The target was a phage-related protein from Pseudomonadota. Its binding site combined a run of β-strands, carrying nonpolar side chains and several arginines, with an adjoining loop of largely hydrophobic character.

Target sequence: MKKLQAKFYRTQGGIEPAREFLKELDPLDRKTVGADVATVEFGWPVGMPTCRPLGNGLWEVRSRISNGRIVRVIFCIADEAMVLLHGFVKKSQKTPKTDLDLAKSRKKEMEK

The starting design was a minibinder of 72 residues: SYLSKEDQQHLKDIAFFYGQAQKNIDFFKIGKELGIFSEEYADEKIEAFEDNQEEMKEDAEEILRKAREANQ

Predicted structure:
Amino acid sequence: MKKLQAKFYRTQGGIEPAREFLKELDPLDRKTVGADVATVEFGWPVGMPTCRPLGNGLWEVRSRISNGRIVRVIFCIADEAMVLLHGFVKKSQKTPKTDLDLAKSRKKEMEK
Amino acid sequence: SYLSKEDQQHLKDIAFFYGQAQKNIDFFKIGKELGIFSEEYADEKIEAFEDNQEEMKEDAEEILRKAREANQ
């Protein structure tokens, strides 16, 4: 039984930005990220893949994809849902401030 | 305390996830030693969790550094 159920954050205009990001990945990379998200769904808060807290009710799951790239997906938890707020390809060790601020804004919009 | 409630919770979450990462590291180290996992597979997993721990350590250090500076 899943511990969390993954859902995509949806804007007022009906756009699901994290879904659109995942659609842009090559099919095998998309499967890798999807498998890591599923692992969080079944094992939260214990287990694999790598997750870390970002503060302010945000977490990230990271996936190693092709060509040495790393995808990070920022999520929050609402009830029993793992709400996927923002996905991006990592260019540095730290989550960029702009990606973190975007996720914060989407979390606040969802909670209205 | 000089830490906000949010910083206190963030540090608690870091401690928890750091510990979980350590358990996974130990699991893969033992599995490699016993031949349950290939060396390549185990080493990849260990590295991922160690990198995650380093990022969490850096986050904790930054939180504590900022709290100390805010008290000066």
């Amino acid at each position: 039984m899943k511990k969390l159920q993954a859902k995509f954050y949806r804007t007022q205009g009906g756009i699901e930005p994290a879904r659109e990001f995942l659609k842009e990945l090559d099919p095998l990379d998309r499967k890798t990220v999807g498998a890591d998200v599923a692992t969080v769904e079944f094992g939260w808060p214990v287990g694999m893949p790598t997750c870390r807290p970002l503060g302010n009710g945000l977490w990230e799951v990271r996936s190693r994809i092709s060509n040495g790239r790393i995808v990070r997906v920022i999520f929050c938890i609402a009830d029993e849902a793992m709400v996927l707020l923002h996905g991006f390809v990592k260019k540095s060790q730290k989550t960029p401030k702009t990606d973190l601020d975007l996720a914060k804004s989407r979390k606040k919009e969802m909670e209205k | 305390s000089y830490l906000s409630k949010e910083d206190q919770q963030h540090l608690k979450d870091i401690a928890f996830f750091y510990g979980q990462a350590q358990k996974n590291i130990d699991f893969f180290k033992i599995g490699k030693e016993l031949g349950i996992f290939s060396e390549e597979y185990a080493d990849e997993k260990i590295e991922a969790f160690e990198d995650n721990q380093e990022e969490m350590k850096e986050d904790a250090e930054e939180i504590l550094r900022k709290a100390r500076e805010a008290n000066q």

All structures and binding effects described here were computed, and none was measured.

Two binder helices met the site. Helix 1 ran past target N56, P53 and W59 towards the loop at W44 to M48, while helix 2 faced target T50, C51 and the basic patch around R52 and R62. Each step mutated the best design so far, the incumbent, and its mutations were carried forward only if the variant outranked it.

Step 1 combined F49M and M56F on helix 2, where F49 had rested on target P49 and T50, and M56 on target R52. Predicted binding was weaker. Binder F56 still lay against the arginine, but M49 found no lasting partner, and binder N52 lost its hydrogen bond to the target C51 backbone. The pair may have shifted how the helix sat.

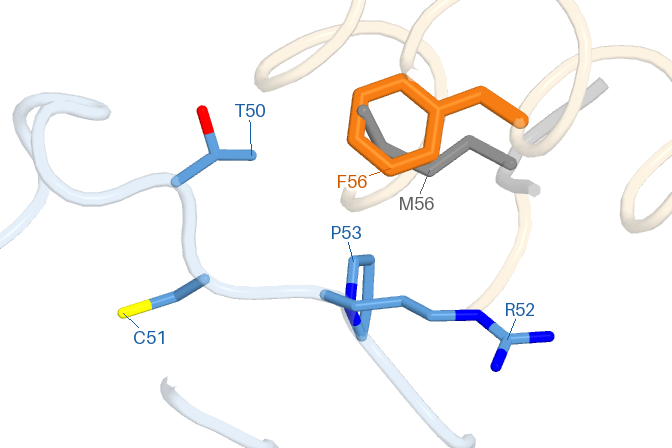
M56F beside target R52 and P53, with the old side chain in gray, the new one in orange and target residues in blue. Dashes in these pictures mark polar contacts in a single prediction; the description keeps to bonds found in a majority of the models.

Step 2 introduced N52Q and M56K. Binder N52 had touched target T50 and bonded to the C51 backbone, while M56 had leaned on target R52. The variant was predicted to bind far worse and could not be placed reliably on the target. A longer amide might miss the backbone bond, and a lysine might be repelled by the arginine, but the two effects were not separated.

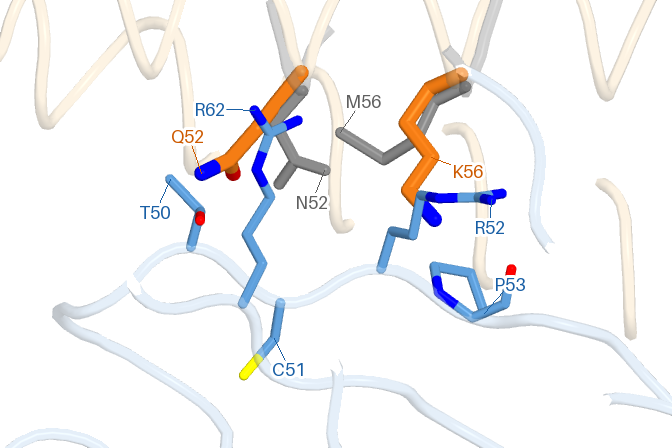
N52Q and M56K, overlaid on the earlier design's pose, near target T50, C51 and R52.

In step 3, H10M and F17W altered helix 1. H10 had lain along target P53 to G55, bonding to the P53 backbone, and F17 had sat among target W44, C51, P53 and W59. These mutations were expected to reduce affinity sharply. No dependable binding mode emerged, so the loss of the histidine's bond and crowding by the larger indole were only possible explanations.

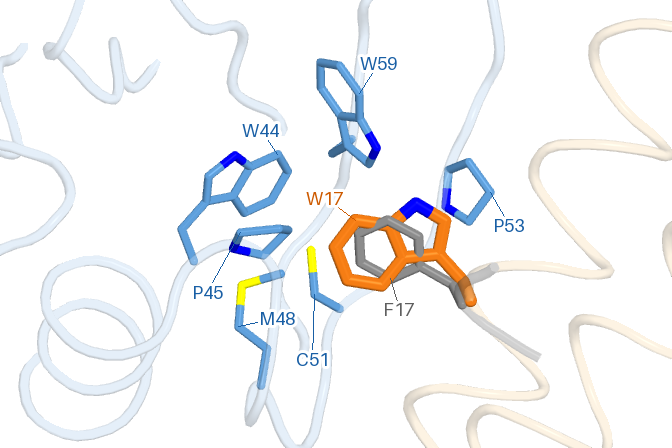
F17W among target W44, C51, P53 and W59.

Step 4 paired H10V, at the same backbone-bonding histidine, with I14W, at a residue that had only grazed target P53. The result was far inferior by the score, and its placement was again uncertain. Valine cannot make a side-chain hydrogen bond, and tryptophan may have been too bulky to fit beside the proline.

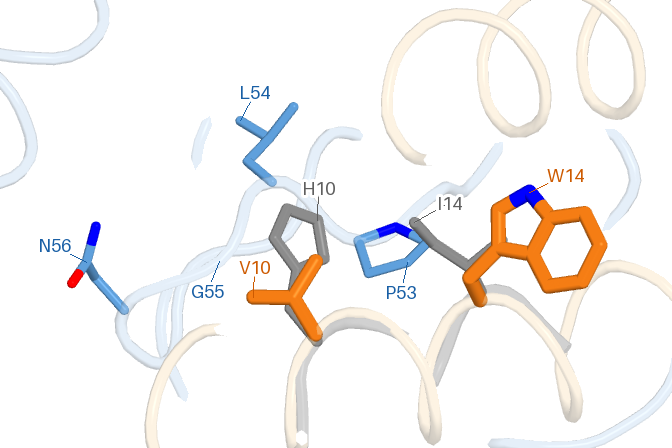
H10V and I14W near target P53, L54 and G55.

Step 5 tested F49M alone, replacing the ring that had covered target P49 and T50. Predicted binding was essentially unchanged, so the starting design stayed. The methionine kept contact with target P49, and binder F17 picked up target M48. The aromatic ring seemed dispensable, which pointed to M56F, alone or in combination, as the liability in step 1.

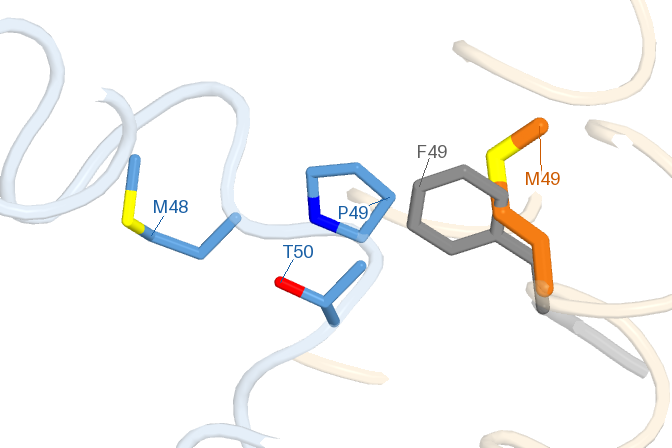
F49M beside target M48, P49 and T50.

Step 6 brought in three leucines through F17L, N24L and F49L. F17 had occupied the patch around target W59, N24 had brushed target G47 and M48, and F49 had met target P49 and T50. The modelled interface deteriorated. L17 kept target P53 and W59 but lost W44 and C51, L24 hardly reached the loop, and L49 held only target P49. Thinner packing may have outweighed small gains elsewhere.

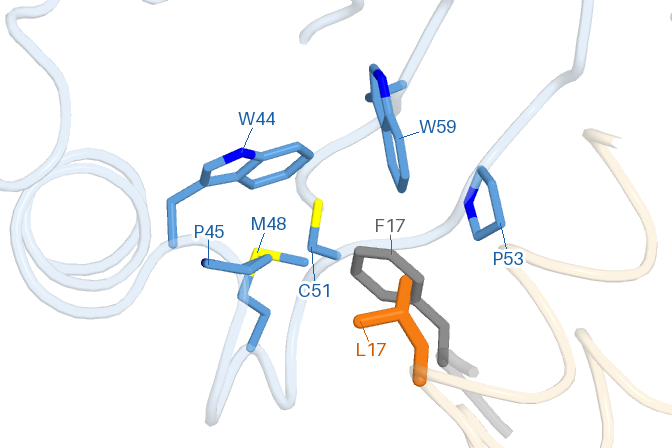
F17L with target W44, C51, P53 and W59.

Step 7 made D13S and E55D. Binder D13 had touched target P53, and E55 had formed salt bridges with target R52, R62, R72 and K90. The variant was predicted to bind worse. S13 preserved the proline contact, whereas D55 retained a salt bridge only to target R62. Aspartate has the same charge as glutamate but is one methylene shorter, so reach was the likely problem.

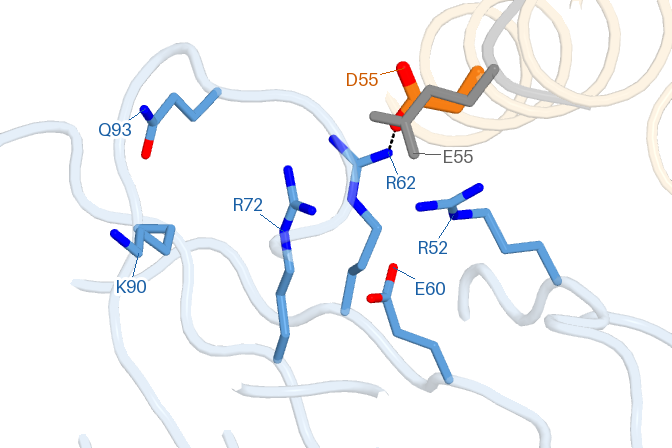
E55D facing target R52, R62, R72 and K90.

Step 8 combined A15K, at a position with no lasting target contact, and N24Y, where the asparagine had skimmed target G47 and M48. Predicted binding was stronger, and this variant became the incumbent. Y24 settled against target V46 and M48, binder Q20 gained a hydrogen bond to the V46 backbone, and binder E44 formed a salt bridge with target R64. Since K15 made no steady contact, the tyrosine's coverage of the hydrophobic loop was the more plausible cause, although it was not tested alone.

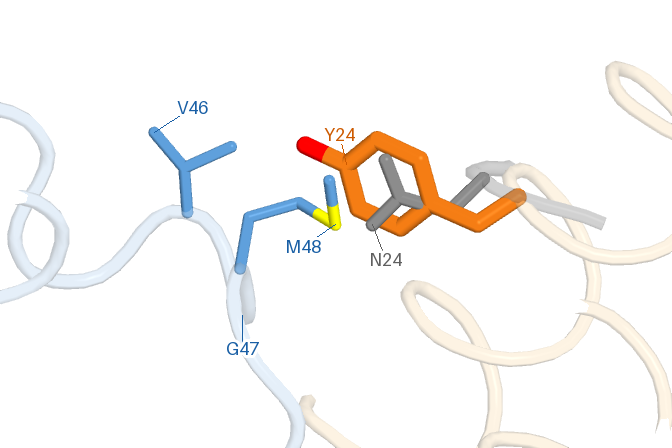
N24Y beside target V46, G47 and M48.

In step 9 the mutations were E47D and N52K. In the new incumbent, E47 barely reached target R64, while N52 touched target T50, R52 and R62 and bonded to the C51 backbone. The pair was expected to reduce affinity greatly, and no convincing complex was obtained. A lysine between two arginines would plausibly be repelled, and, like glutamine before it, might not reproduce the short asparagine's backbone bond.

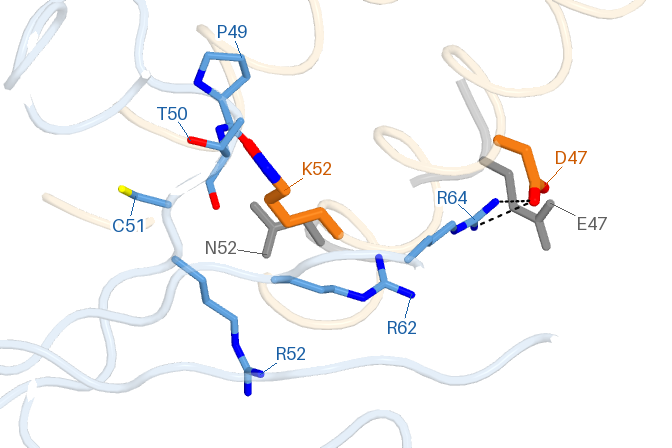
N52K and E47D near target C51, R52, R62 and R64.

Step 10 tried H10L with D51H. H10 had been bonding to the backbones of target P53 and G55, and D51 had only a glancing contact with target R62. This variant was inferior by the score. Leucine covered the same stretch without either bond, and although H51 gained contacts with target R62 and Q93, binder Q20 lost its bond to the loop. Nonpolar bulk seemed an incomplete substitute for the histidine.

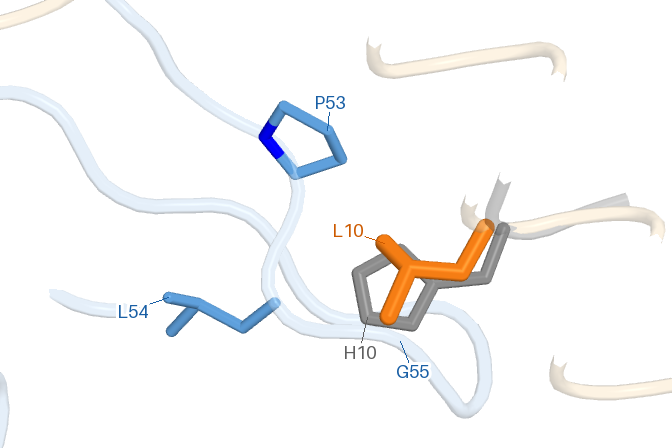
H10L along target P53, L54 and G55.

Step 11 changed helix 1 through F17M, Q20I and A21D. F17 had spanned target W44, P45, G47, C51, P53 and W59, Q20 had bonded to the target V46 backbone, and A21 had no regular partner. The modelled interface improved, and all three mutations were carried forward. M17 kept just target C51, P53 and W59, while I20 and D21 merely brushed target G47, so their own contacts did not explain the gain. Elsewhere, binder Y24, F28 and M56 gained contacts with target G47, M48 and P53, respectively, suggesting that the helices had settled differently.

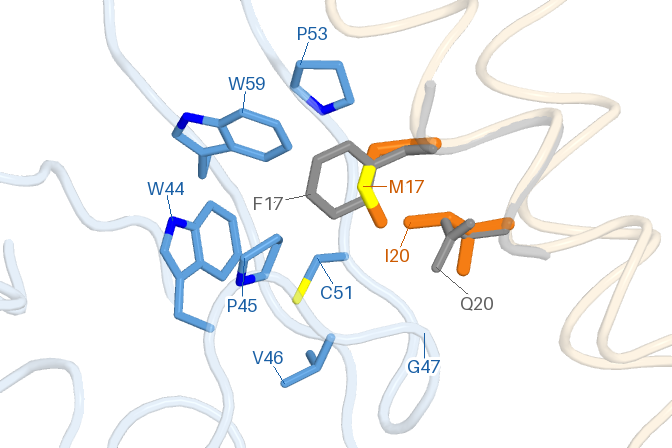
F17M and Q20I near target V46, G47, C51, P53 and W59.

Step 12 introduced E6H, F16W and E55Y. E6 had bonded to the target N56 backbone, F16 had rested on target P45, and E55 had engaged the basic patch. Predicted binding was weaker. H6 still bonded to target N56, and W16 extended to target W44 and W59, but Y55 lay against target R52 and R62 without salt bridges. The lost charge pairing probably cost more than the added packing returned.

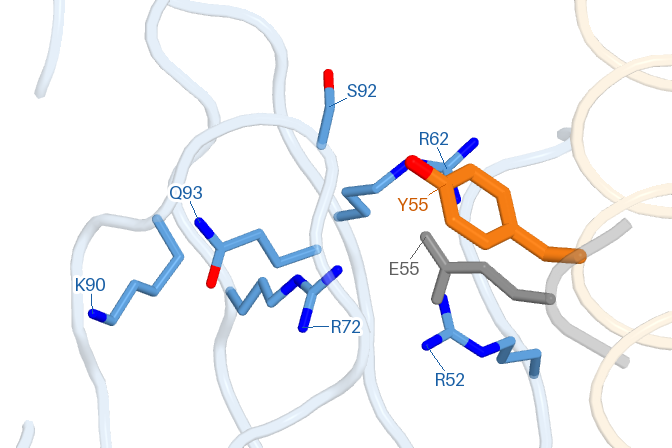
E55Y among target R52, R62, R72 and K90.

Step 13 paired I14F with F28M. I14 had been at the edge of contact with target P53, and F28 had lain on target M48. The variant was predicted to bind much worse. F14 now pressed on the proline, M28 scarcely reached target M48, and binder E55 lost its salt bridge to target R72. As in step 4, a large ring at position 14 may have displaced the helix, though the weakened loop contact could also have been responsible.

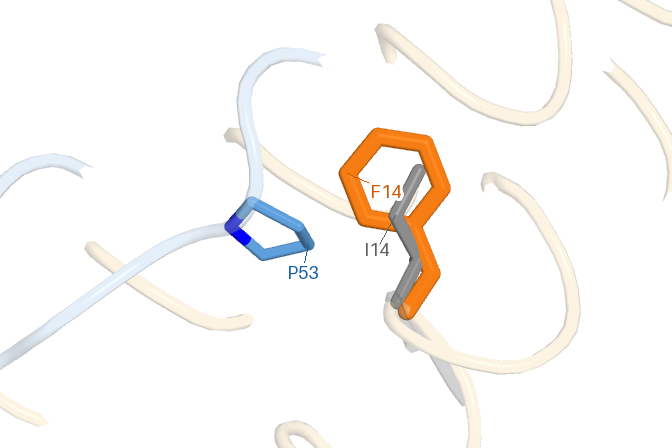
I14F next to target P53.

Step 14 made Y24H and E55D, replacing the tyrosine on target G47 and M48 and the glutamate in the basic patch. These mutations were expected to reduce affinity. H24 kept both loop contacts, but D55 again formed a salt bridge only with target R62. The echo of step 7 implicated the shorter acid, without excluding a cost from the smaller ring.

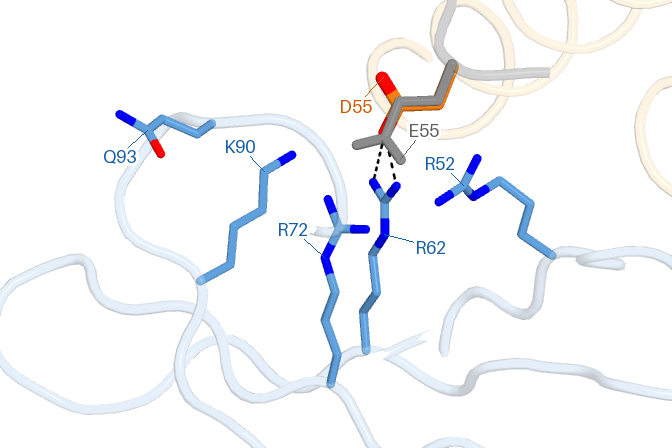
E55D with target R52, R62, R72, K90 and Q93.

In step 15, D59T alone replaced a binder aspartate that had formed a salt bridge with target R52. The modelled interface deteriorated. Threonine only grazed the arginine, and binder M56 lost contact with target P53. New contacts between binder E55 and target K94 apparently did not make up for the missing charge pair.

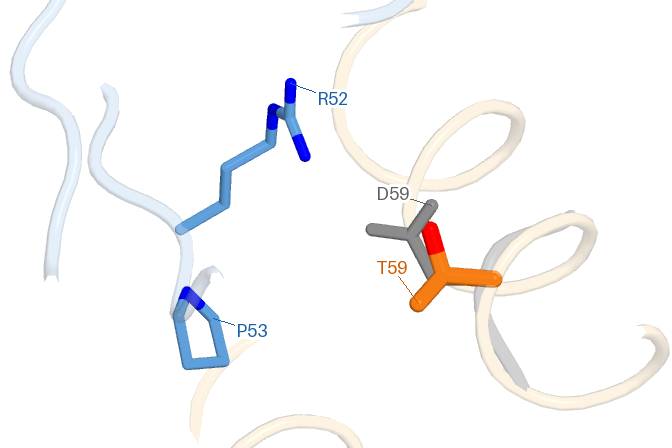
D59T near target R52 and P53.

Step 16 returned to F49M on its own, with the phenylalanine now lying against target G47, M48 and T50. The mutation was expected to enhance affinity, and it joined the incumbent. M49 touched only target G47, but binder I20 gained target P45 and V46, and binder Y24 regained V46, even as E55 lost its bridge to target R72. The flexible side chain may have let the remodelled helix 1 close onto the loop. That would fit its lack of effect in step 5, before I20 and Y24 were present.

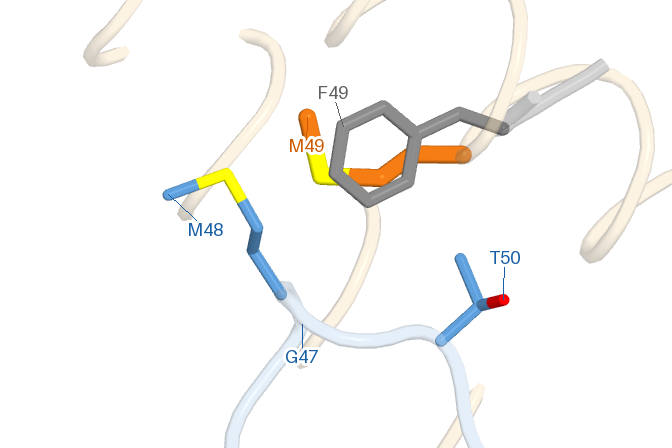
F49M beside target G47, M48 and T50.

Step 17 combined Q8K, at a position with no lasting target contact, and D59T, at the aspartate still paired with target R52. The variant was about level by the score, and the incumbent was retained. Neither new residue held a steady contact, and binder Y24 lost target M48. The contacts did not explain why the outcome was milder than in step 15; either K8 or the changed background could have mattered.

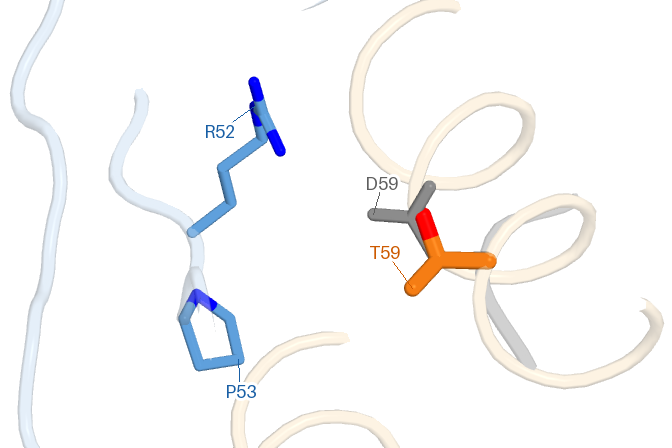
D59T shown with target R52 and P53.

Step 18 tested D13Y and Y24K. D13 had sat against target P53 and W59, and Y24 had covered target V46 to M48. Predicted binding was far weaker, with no trustworthy placement of the binder. Tyrosine might have crowded position 13, and lysine would probably cover the hydrophobic loop less well than a ring.

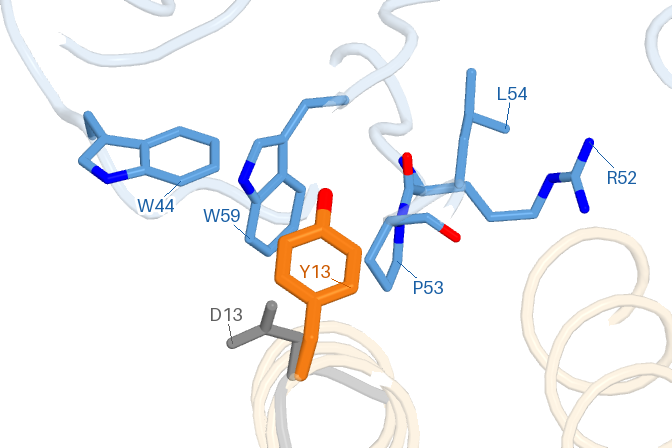
D13Y, overlaid on the earlier design's pose, near target W44, P53 and W59.

Step 19 restored two phenylalanines through M17F and M49F, and added F27M. M17 had touched target C51, P53 and W59, M49 had touched target G47, and F27 had no steady partner. The variant was far inferior by the score. F17 regained target W44 and P45, and F49 met target M48 and T50, but binder I20 lost its packing on the loop and Y24 lost target V46. The rings may have propped helix 1 away from the loop, although an effect of F27M on the binder's fold was also possible.

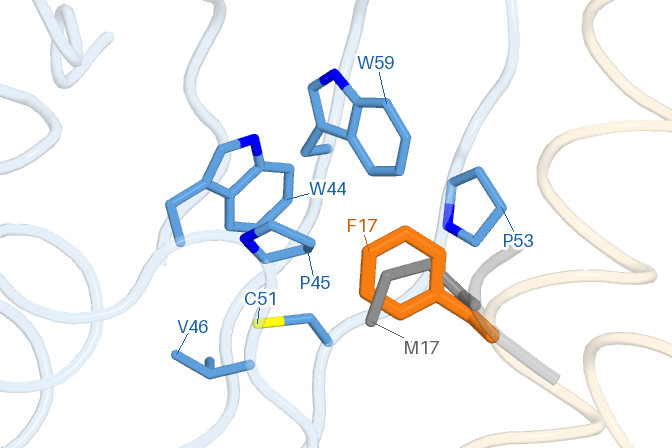
M17F among target W44, P45, C51, P53 and W59.

The best design overall was the incumbent from step 16, carrying A15K, F17M, Q20I, A21D, N24Y and F49M. It was predicted to bind far better than the starting design, and its interface was modelled with confidence.

Final sequence: SYLSKEDQQHLKDIKFMYGIDQKYIDFFKIGKELGIFSEEYADEKIEAMEDNQEEMKEDAEEILRKAREANQ

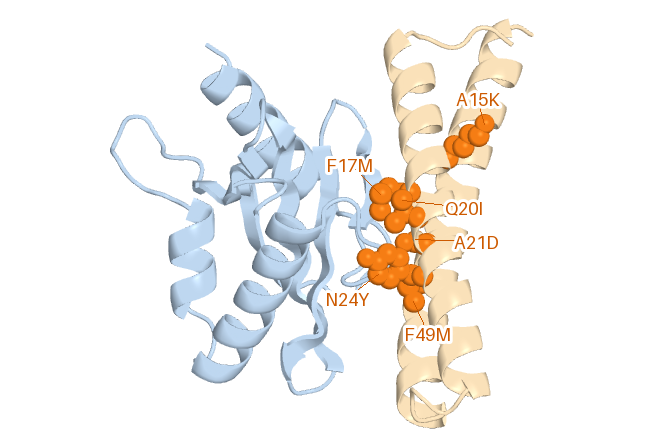
The final complex, with the target in pale blue, the binder in pale orange and the side chains that differ from the start as orange spheres.

For this target, the predictions favored a binder that covered the hydrophobic loop from P45 to M48, using F16, I20, Y24 and F28 on helix 1. In that setting they preferred flexible methionines at binder positions 17 and 49, even though phenylalanines there touched more of the target themselves. Along the target's exposed backbone, they favored keeping the hydrogen-bonding side chains of binder H10 and N52, with E6 bonding at target N56. Against the basic patch, the preferred binder residues were a long acid at 55, methionine at 56 and, less certainly, aspartate at 59.

The changes to avoid, on these predictions, were large aromatics at binder positions 13, 14 and 56, tryptophan at 17, lysine at 24, 52 or 56, and a shortened or neutral side chain at 55. Those warnings all came from combined mutations, so each was less secure than a result from a single substitution.